# Editing a minibinder against a bacterial endonuclease/exonuclease/phosphatase domain-containing protein

Target sequence: MRLRLLHALLFAALGAACSTPRADPVTVLNWNTYLMFSGREHLAEATEWIRALGPDIAAFQEVPTGSEAAWHELAAGWGHEHAASLKDHGYPVALSSRFPIEVVERRVEGFHHGYLHARSAGFDLLLVHFWPTRTHEAEVVAELAAELVEQGRAVIVLGDFNSPIRLDEPHFAALGYEGETIEGEKRIDYRMTDAFLDRGFVDLIHAHAPEASYSFSSPALIPRWRDSLEEVYATRRRIDFVFADEQTAKRVLDAAIITDDATVGQWSDHYPMWVRLPRP

Starting minibinder: STKGLSFRGELVLKYIVMEVEDENGNFDLEGVYEIIKESAPEPVTKELFDETMNSEEDALDAIIKLAKNI

Co-folded model of the target and the binder:
Amino acid sequence: MRLRLLHALLFAALGAACSTPRADPVTVLNWNTYLMFSGREHLAEATEWIRALGPDIAAFQEVPTGSEAAWHELAAGWGHEHAASLKDHGYPVALSSRFPIEVVERRVEGFHHGYLHARSAGFDLLLVHFWPTRTHEAEVVAELAAELVEQGRAVIVLGDFNSPIRLDEPHFAALGYEGETIEGEKRIDYRMTDAFLDRGFVDLIHAHAPEASYSFSSPALIPRWRDSLEEVYATRRRIDFVFADEQTAKRVLDAAIITDDATVGQWSDHYPMWVRLPRP
Amino acid sequence: STKGLSFRGELVLKYIVMEVEDENGNFDLEGVYEIIKESAPEPVTKELFDETMNSEEDALDAIIKLAKNI
């Protein structure tokens, strides 16, 4: 166990000595649920796990509940009174929160799935589920995120990016992964995540848990989409991220990917991740 | 079989199948057409698509071909 909890307690005590109230930290969860935890097979177990984790804000992908009212009802199962979904069909992203949610934009046009722009707990949240290789989807959201930062907003972009990130080149080297064949040459296509890195956004998991090297796939894809644990281990990598602007990123207290294959790794083909930070 | 697909080709295949496969394992051919139309480098008319899709196997082959070009 790292000293982060002890360090956070010591920092909080020192902060109190400076006579400035510190904002209560919030935990932000990000998780592609795989159709509400393997097509709902594990929904009850995952609901209890989410409740026990106790996130203040939770962002999900692949949440086909059929209506925002149905989503609201599910989110109540882990104690969130506020909920918003991108759309009533397909495989929406969805948000739940202990804090009021302001929906700024539900965007589907020009996207395979779309994105949800919402505000909660003082953050602008851009929830994404990009289609693999659709670089223009990432560019649109990265430009929006950068505009919000210029307006003085605290911005978090989170979800399933379906893209590698160049910060993981050591992991890809260890796997022997050289990328896809593009125009006759093997290369790793980082354009979708570079859209955010090049605009000054920080990969919060990499900054705080640099050894966390995979978010997909878990063993939940066996046997339909993976033949064995060996194949899972040979191919797993990060494709899910939580980005924030530089000023917000400096205030992050902790972050992790949860990779317990006895629980979460059986419920979704993606692993959950969380970040903990004070409100702006 | 997904042999010969890159990692992102495998992702695309999985996502397409998830979207177009019904509870009985049959493909929604309208859904397959929409994804191919959206993703293909050259225009595909509904008439041409209908002429070439004679079986579930044809639909699966078209999806795999799309995934290989990712």
């Amino acid at each position: 166990m790292r000293l982060r909890l002890l360090h956070a307690l010591l920092f909080a005590a020192l902060g109190a000595a400076c006579s400035t109230p510190r904002a209560d930290p919030v935990t932000v969860l990000n998780w592609n649920t795989y159709l509400m935890f393997s097509g709902r097979e594990h929904l009850a177990e995952a609901t209890e796990w989410i409740r026990a984790l106790g996130p203040d804000i939770a962002a999900f992908q692949e949440v086909p509940t059929g209506s925002e009212a149905a989503w609201h009802e599910l989110a109540a199962g882990w104690g969130h009174e506020h909920a918003a979904s991108l759309k009533d069909h397909g495989y929406p992203v969805a948000l739940s929160s202990r804090f009021p949610i302001e929906v700024v934009e539900r965007r589907v046009e020009g996207f395979h799935h779309g994105y949800l722009h919402a505000r909660s707990a003082g953050f602008d949240l851009l929830l994404v589920h990009f289609w693999p290789t659709r670089t223009h989807e990432a560019e649109v959201v990265a430009e929006l995120a950068a505009e919000l930062v210029e307006q003085g907003r605290a911005v978090i972009v989170l979800g399933d990016f379906n893209s590698p990130i160049r910060l993981d080149e050591p992991h890809f080297a260890a796997l022997g992964y050289e990328g896809e064949t593009i125009e006759g040459e093997k290369r790793i296509d980082y354009r979708m995540t570079d859209a955010f890195l090049d605009r000054g956004f920080v990969d919060l998991i990499h900054a705080h848990a640099p050894e966390a090297s995979y978010s997909f796939s878990s063993p939940a894809l066996i046997p339909r989409w993976r033949d064995s644990l060996e194949e899972v281990y040979a191919t797993r990598r990060r494709i899910d991220f939580v980005f924030a602007d530089e000023q917000t990123a400096k205030r992050v207290l902790d972050a992790a990917i949860i990779t317990d294959d006895a629980t979460v790794g059986q419920w979704s083909d993606h692993y959950p991740m969380w970040v903990r930070l004070p409100r702006p | 079989s997904t042999k010969g697909l890159s990692f992102r080709g495998e992702l695309v295949l999985k996502y397409i199948v998830m979207e177009v496969e019904d509870e009985n394992g049959n493909f929604d051919l309208e859904g397959v057409y929409e994804i191919i139309k959206e993703s293909a480098p050259e225009p595909v008319t509904k008439e041409l698509f209908d002429e070439t899709m004679n079986s579930e196997e044809d639909a699966l082959d078209a999806i795999i071909k799309l995934a290989k070009n990712i």

Every structure and binding outcome here comes from prediction, and none has been measured.

## The far end of helix 1

The first mutant combines Y15H and E19M. In the parent sequence, binder Y15 rests against target W131 and P132 and hydrogen-bonds to D160 and N162, while binder E19 touches target Y91 and hydrogen-bonds to H112.

This mutant is predicted to bind more weakly than the parent sequence. H15 keeps the bond to target N162 but loses D160, and M19 trades its hydrogen bond for contact with target W131. Lost polar contacts may be the cost, though neither edit can be blamed alone.

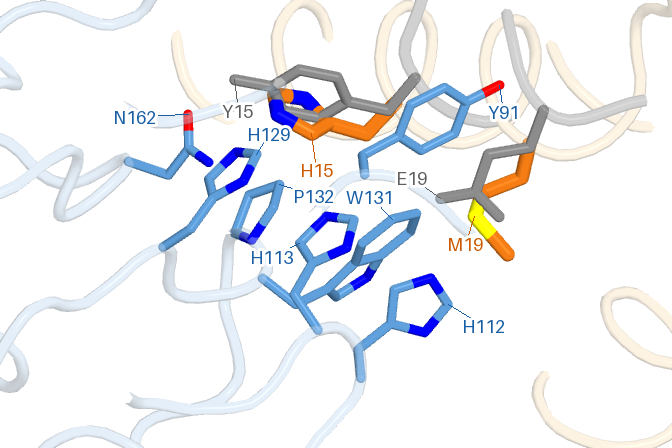
Y15H and E19M near target Y91, H112, W131 and N162, with old side chains gray, new ones orange and target residues blue. These views use one predicted model apiece and draw its polar contacts as dashes; a bond that most other predictions lack is treated as absent in the text.

M18L replaces a methionine that touches target Y34 and L35 and makes a backbone hydrogen bond to Y91. The edit seems to leave predicted affinity about intact. Leucine keeps that bond and leans on target Y91 and W225 instead, perhaps an even trade. The parent sequence keeps M18.

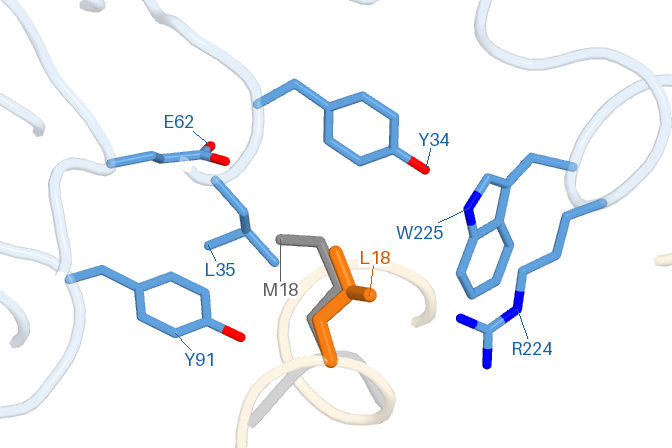
M18L among target Y34, L35, Y91 and W225.

M18I puts isoleucine in the same spot beside target Y34 and L35. Predicted binding drops sharply, and the binder can no longer be placed reliably, so there are no contacts to interpret. Since leucine is tolerated, the trouble may be that isoleucine branches right next to the helix backbone.

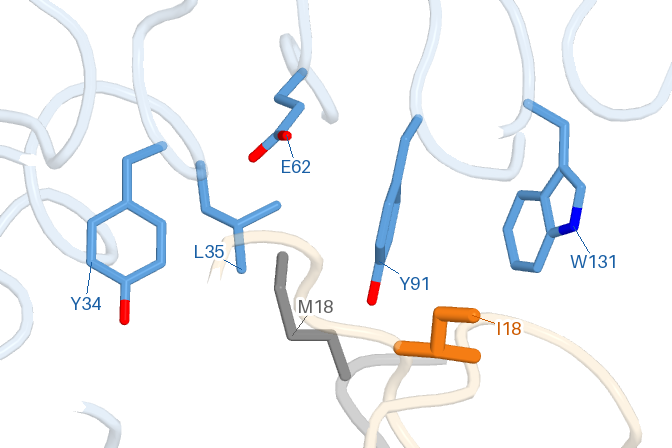
M18I laid onto the parent's pose, near target Y34, L35 and Y91.

## Charged residues on helices 1 and 2

R8Q replaces a binder arginine that touches target T133 and E180 and forms a salt bridge with D189. Computed affinity is similar to that of the parent sequence, which stays unchanged. Glutamine retains only the T133 contact, suggesting that the salt bridge is dispensable in this setting.

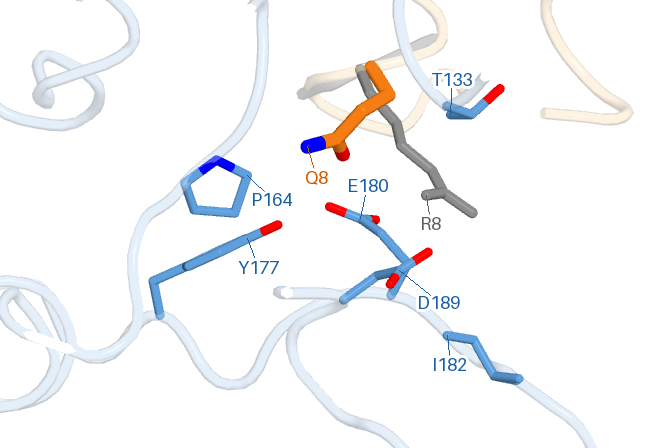
R8Q beside target T133, E180 and D189.

The next mutant pairs M18I, beside target Y34 and L35, with E38S on helix 2, where glutamate hydrogen-bonds to target H112 and pairs with R134. The predicted verdict is a greatly impaired binder, again without a trustworthy placement. M18I does this by itself, so we learn little about E38S.

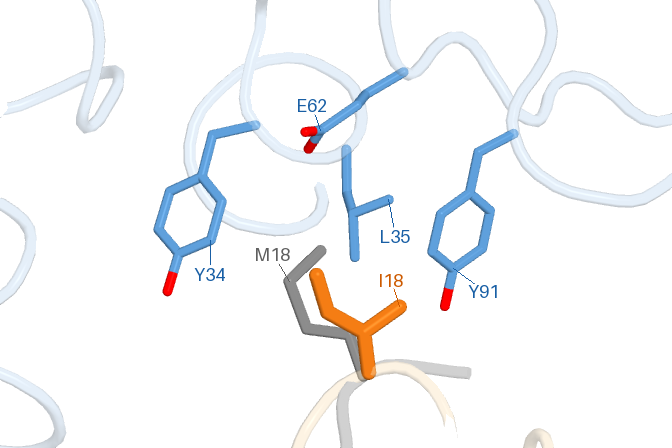
M18I in the double mutant, laid onto the parent's pose near target Y34, L35 and Y91.

E19A trims the glutamate that lies against target Y91 and hydrogen-bonds to H112. This mutant is predicted to bind more strongly, and it becomes the parent sequence.

Alanine touches only target Y91. Further along the helix, binder F7 gains contact with target I239, and binder R8 with target P132. The smaller side chain may let the helix settle differently.

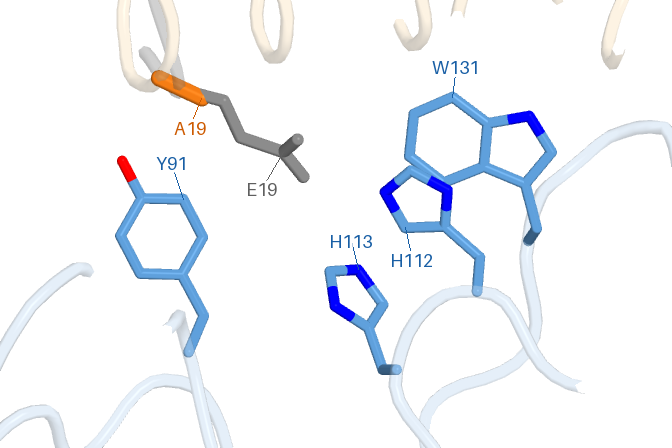
E19A beside target Y91, H112, H113 and W131.

R8K shortens an arginine that now hydrogen-bonds to the backbone of target P132, touches T133 and pairs with D189. The edit seems to diminish predicted affinity greatly.

Lysine holds on to P132 but loses T133 and D189. Glutamine gave up the salt bridge harmlessly in the earlier parent sequence, so that loss alone is an incomplete explanation, and the surrounding sequence probably matters.

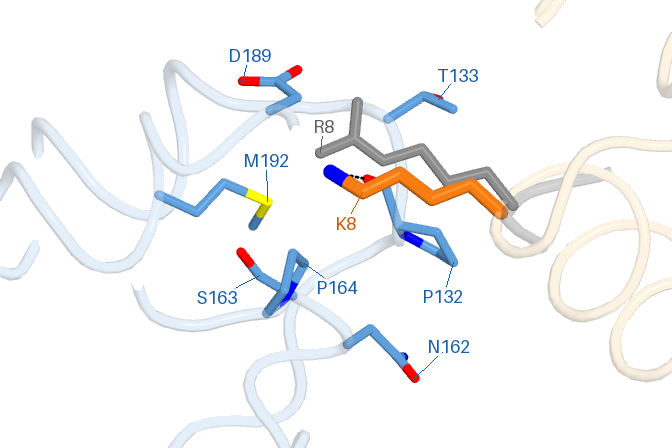
R8K near target P132, T133 and D189.

## The loop after helix 2

A40S adds a hydroxyl to a binder loop residue that has no lasting contact with the target. Modelled binding falls a long way. Serine makes no lasting contact either, although helix 1 shifts its interactions, with binder F7 losing target I239. The effect is presumably indirect, and the contacts do not reveal its cause.

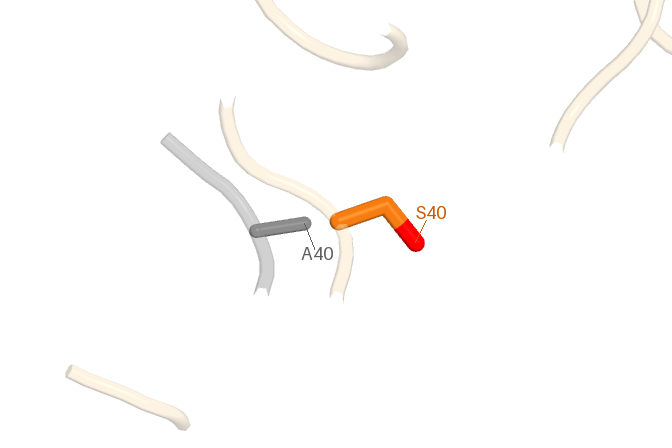
A40S with the old binder laid onto the new pose, and no target residue close enough to draw.

## The middle of helix 1

L11I alters a leucine nestled among target P132, N162 and F216. Computed affinity is far lower than for the parent sequence. Isoleucine still reaches P132 and F216 but loses N162, and binder K14 loses target Y34. The two side chains are equal in size and similarly greasy, which points to shape as the problem.

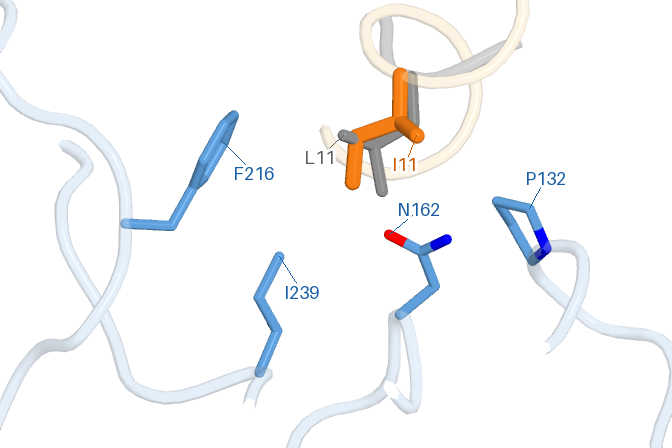
L11I among target P132, N162, F216 and I239.

E10K reverses the charge of a glutamate that forms a salt bridge with target R226. The predicted verdict is a much weaker binder. Lysine finds a new partner in target E231, but this apparently cannot replace the original pairing, and a positive charge near R226 may be unwelcome.

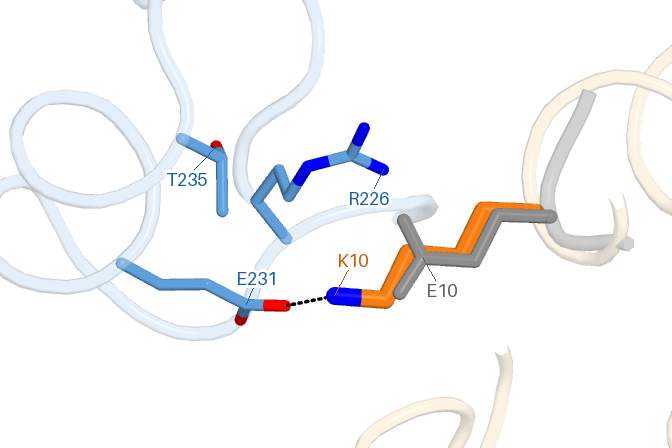
E10K near target R226, E231 and T235.

Next come R8K and K14F together. Binder R8 contacts target P132, T133 and D189, while binder K14 lies along target Y34 and W225 and pairs with D269. This mutant is predicted to bind more strongly, and both edits join E19A in the parent sequence.

F14 gives up the salt bridge and settles against target F216, L221 and W225, a nonpolar patch well suited to an aromatic ring. K8 this time pairs with target D189. Because R8K alone fares badly in the same parent, K14F appears to supply the gain, at least alongside K8.

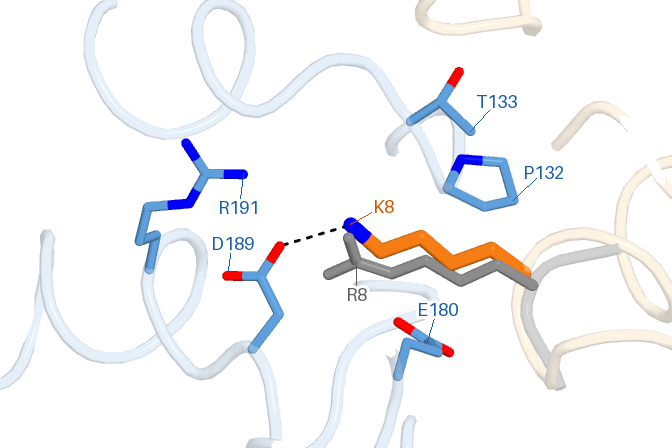
R8K in the double mutant, near target P132, T133, D189 and R191.

## Helix 4, behind the interface

A62G removes a methyl group from a binder residue that makes no persistent target contact. The edit seems to leave predicted affinity much as it was, and it is not carried forward. Glycine is also out of contact, and any loosening of the helix apparently matters little.

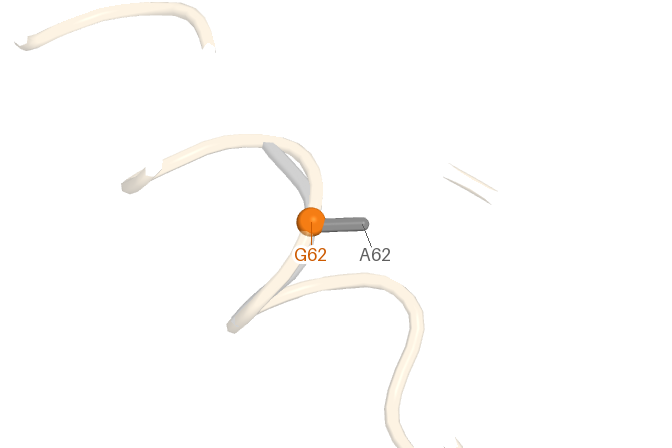
A62G, with no target residue close enough to draw.

## Positions 19 and 11 on helix 1

A19E restores the original glutamate where alanine touches only target Y91. Predicted binding goes up, and this mutant becomes the parent sequence.

E19 keeps the Y91 contact and hydrogen-bonds to target H112 and H113, while binder Y15 swaps its bond to target H112 for one to H129. Alanine was favored earlier, so the preference here depends on the rest of the helix. With K8 and F14 present, glutamate may be better placed to reach H113, a bond the starting design lacks.

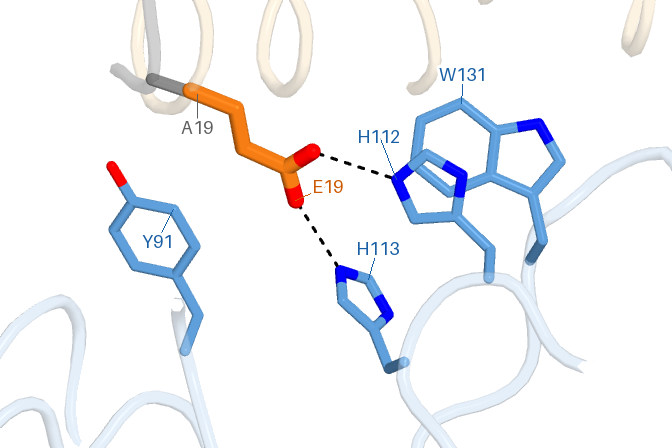
A19E beside target Y91, H112 and H113.

L11H and E19T together replace the leucine touching target P132, N162 and F216 and the glutamate bonded to target H112 and H113. Computed affinity is far lower than for the parent sequence.

H11 gains a hydrogen bond to target N162 but loses F216, and T19 bonds to target Y91 instead of the histidines. Binder F7 also loses target F216 and I239. The new bonds probably fail to repay these losses, though the two edits cannot be separated.

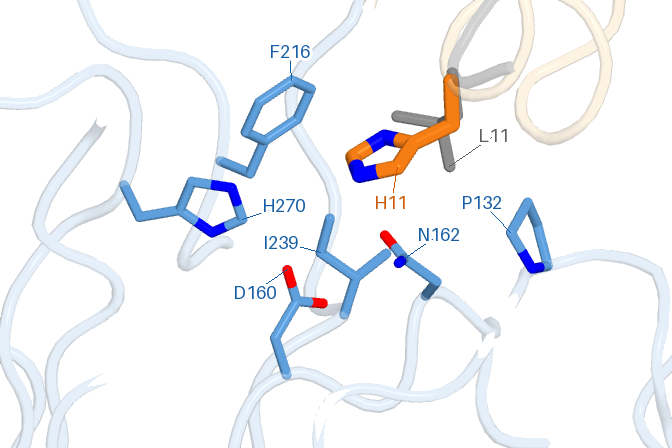
L11H in the double mutant, near target P132, N162 and F216.

E19F puts an aromatic ring in place of that same histidine-bonded glutamate. The predicted verdict is a severely impaired binder. Phenylalanine touches target Y91, H113 and W131, but its ring cannot reproduce the hydrogen bonds. On helix 2, binder I35 loses target H112 and binder E38 loses its bond to target W131. Alanine also lacks glutamate's bonds, so the ring's bulk may add to the penalty.

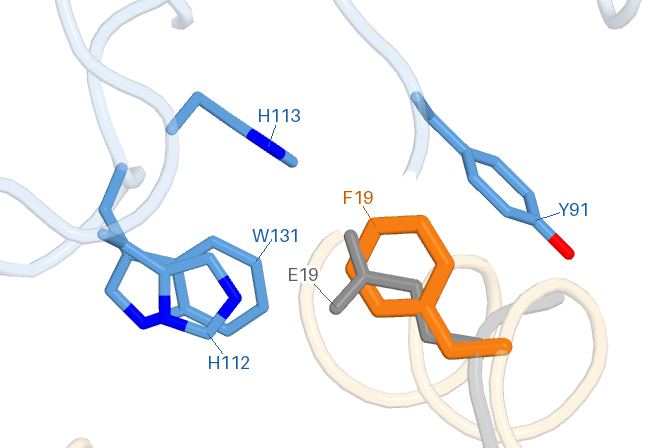
E19F among target Y91, H112, H113 and W131.

## The whole interface

The best design is the A19E mutant, which differs from the start only by R8K and K14F. It is predicted to bind far more strongly than the starting minibinder, and its interface is modelled with confidence.

Final sequence: STKGLSFKGELVLFYIVMEVEDENGNFDLEGVYEIIKESAPEPVTKELFDETMNSEEDALDAIIKLAKNI

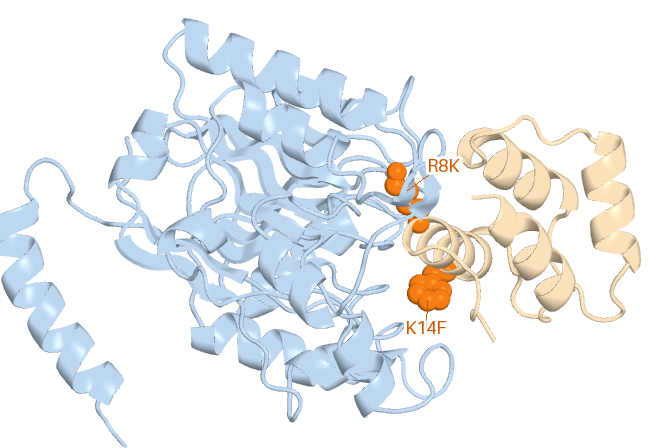
The final complex, with the target pale blue, the binder pale orange and the side chains that differ from the start as orange spheres.

The predictions favor a largely nonpolar face on helix 1. Binder F7, L11 and F14 gather around target F216, while binder L13, F14 and V17 cover target W225. Position 11 does best with leucine, position 14 with phenylalanine when paired with K8, and position 18 with methionine or leucine.

Around that face, they favor well-placed polar groups. Binder Y15 hydrogen-bonds to target H129, D160 and N162, acidic E10 pairs with target R226, and basic K8 meets target D189. Once K8 and F14 are present, glutamate at position 19 is preferred for target H112 and H113. Helix 2 adds I35, E38 and S39 around target W131.

The predictions argue against isoleucine at binder positions 11 or 18, lysine at 10, a bulky ring at 19, serine at 40, and R8K without K14F. Even conservative edits can be costly, and a preference found in one parent sequence is worth checking again after its neighbors change.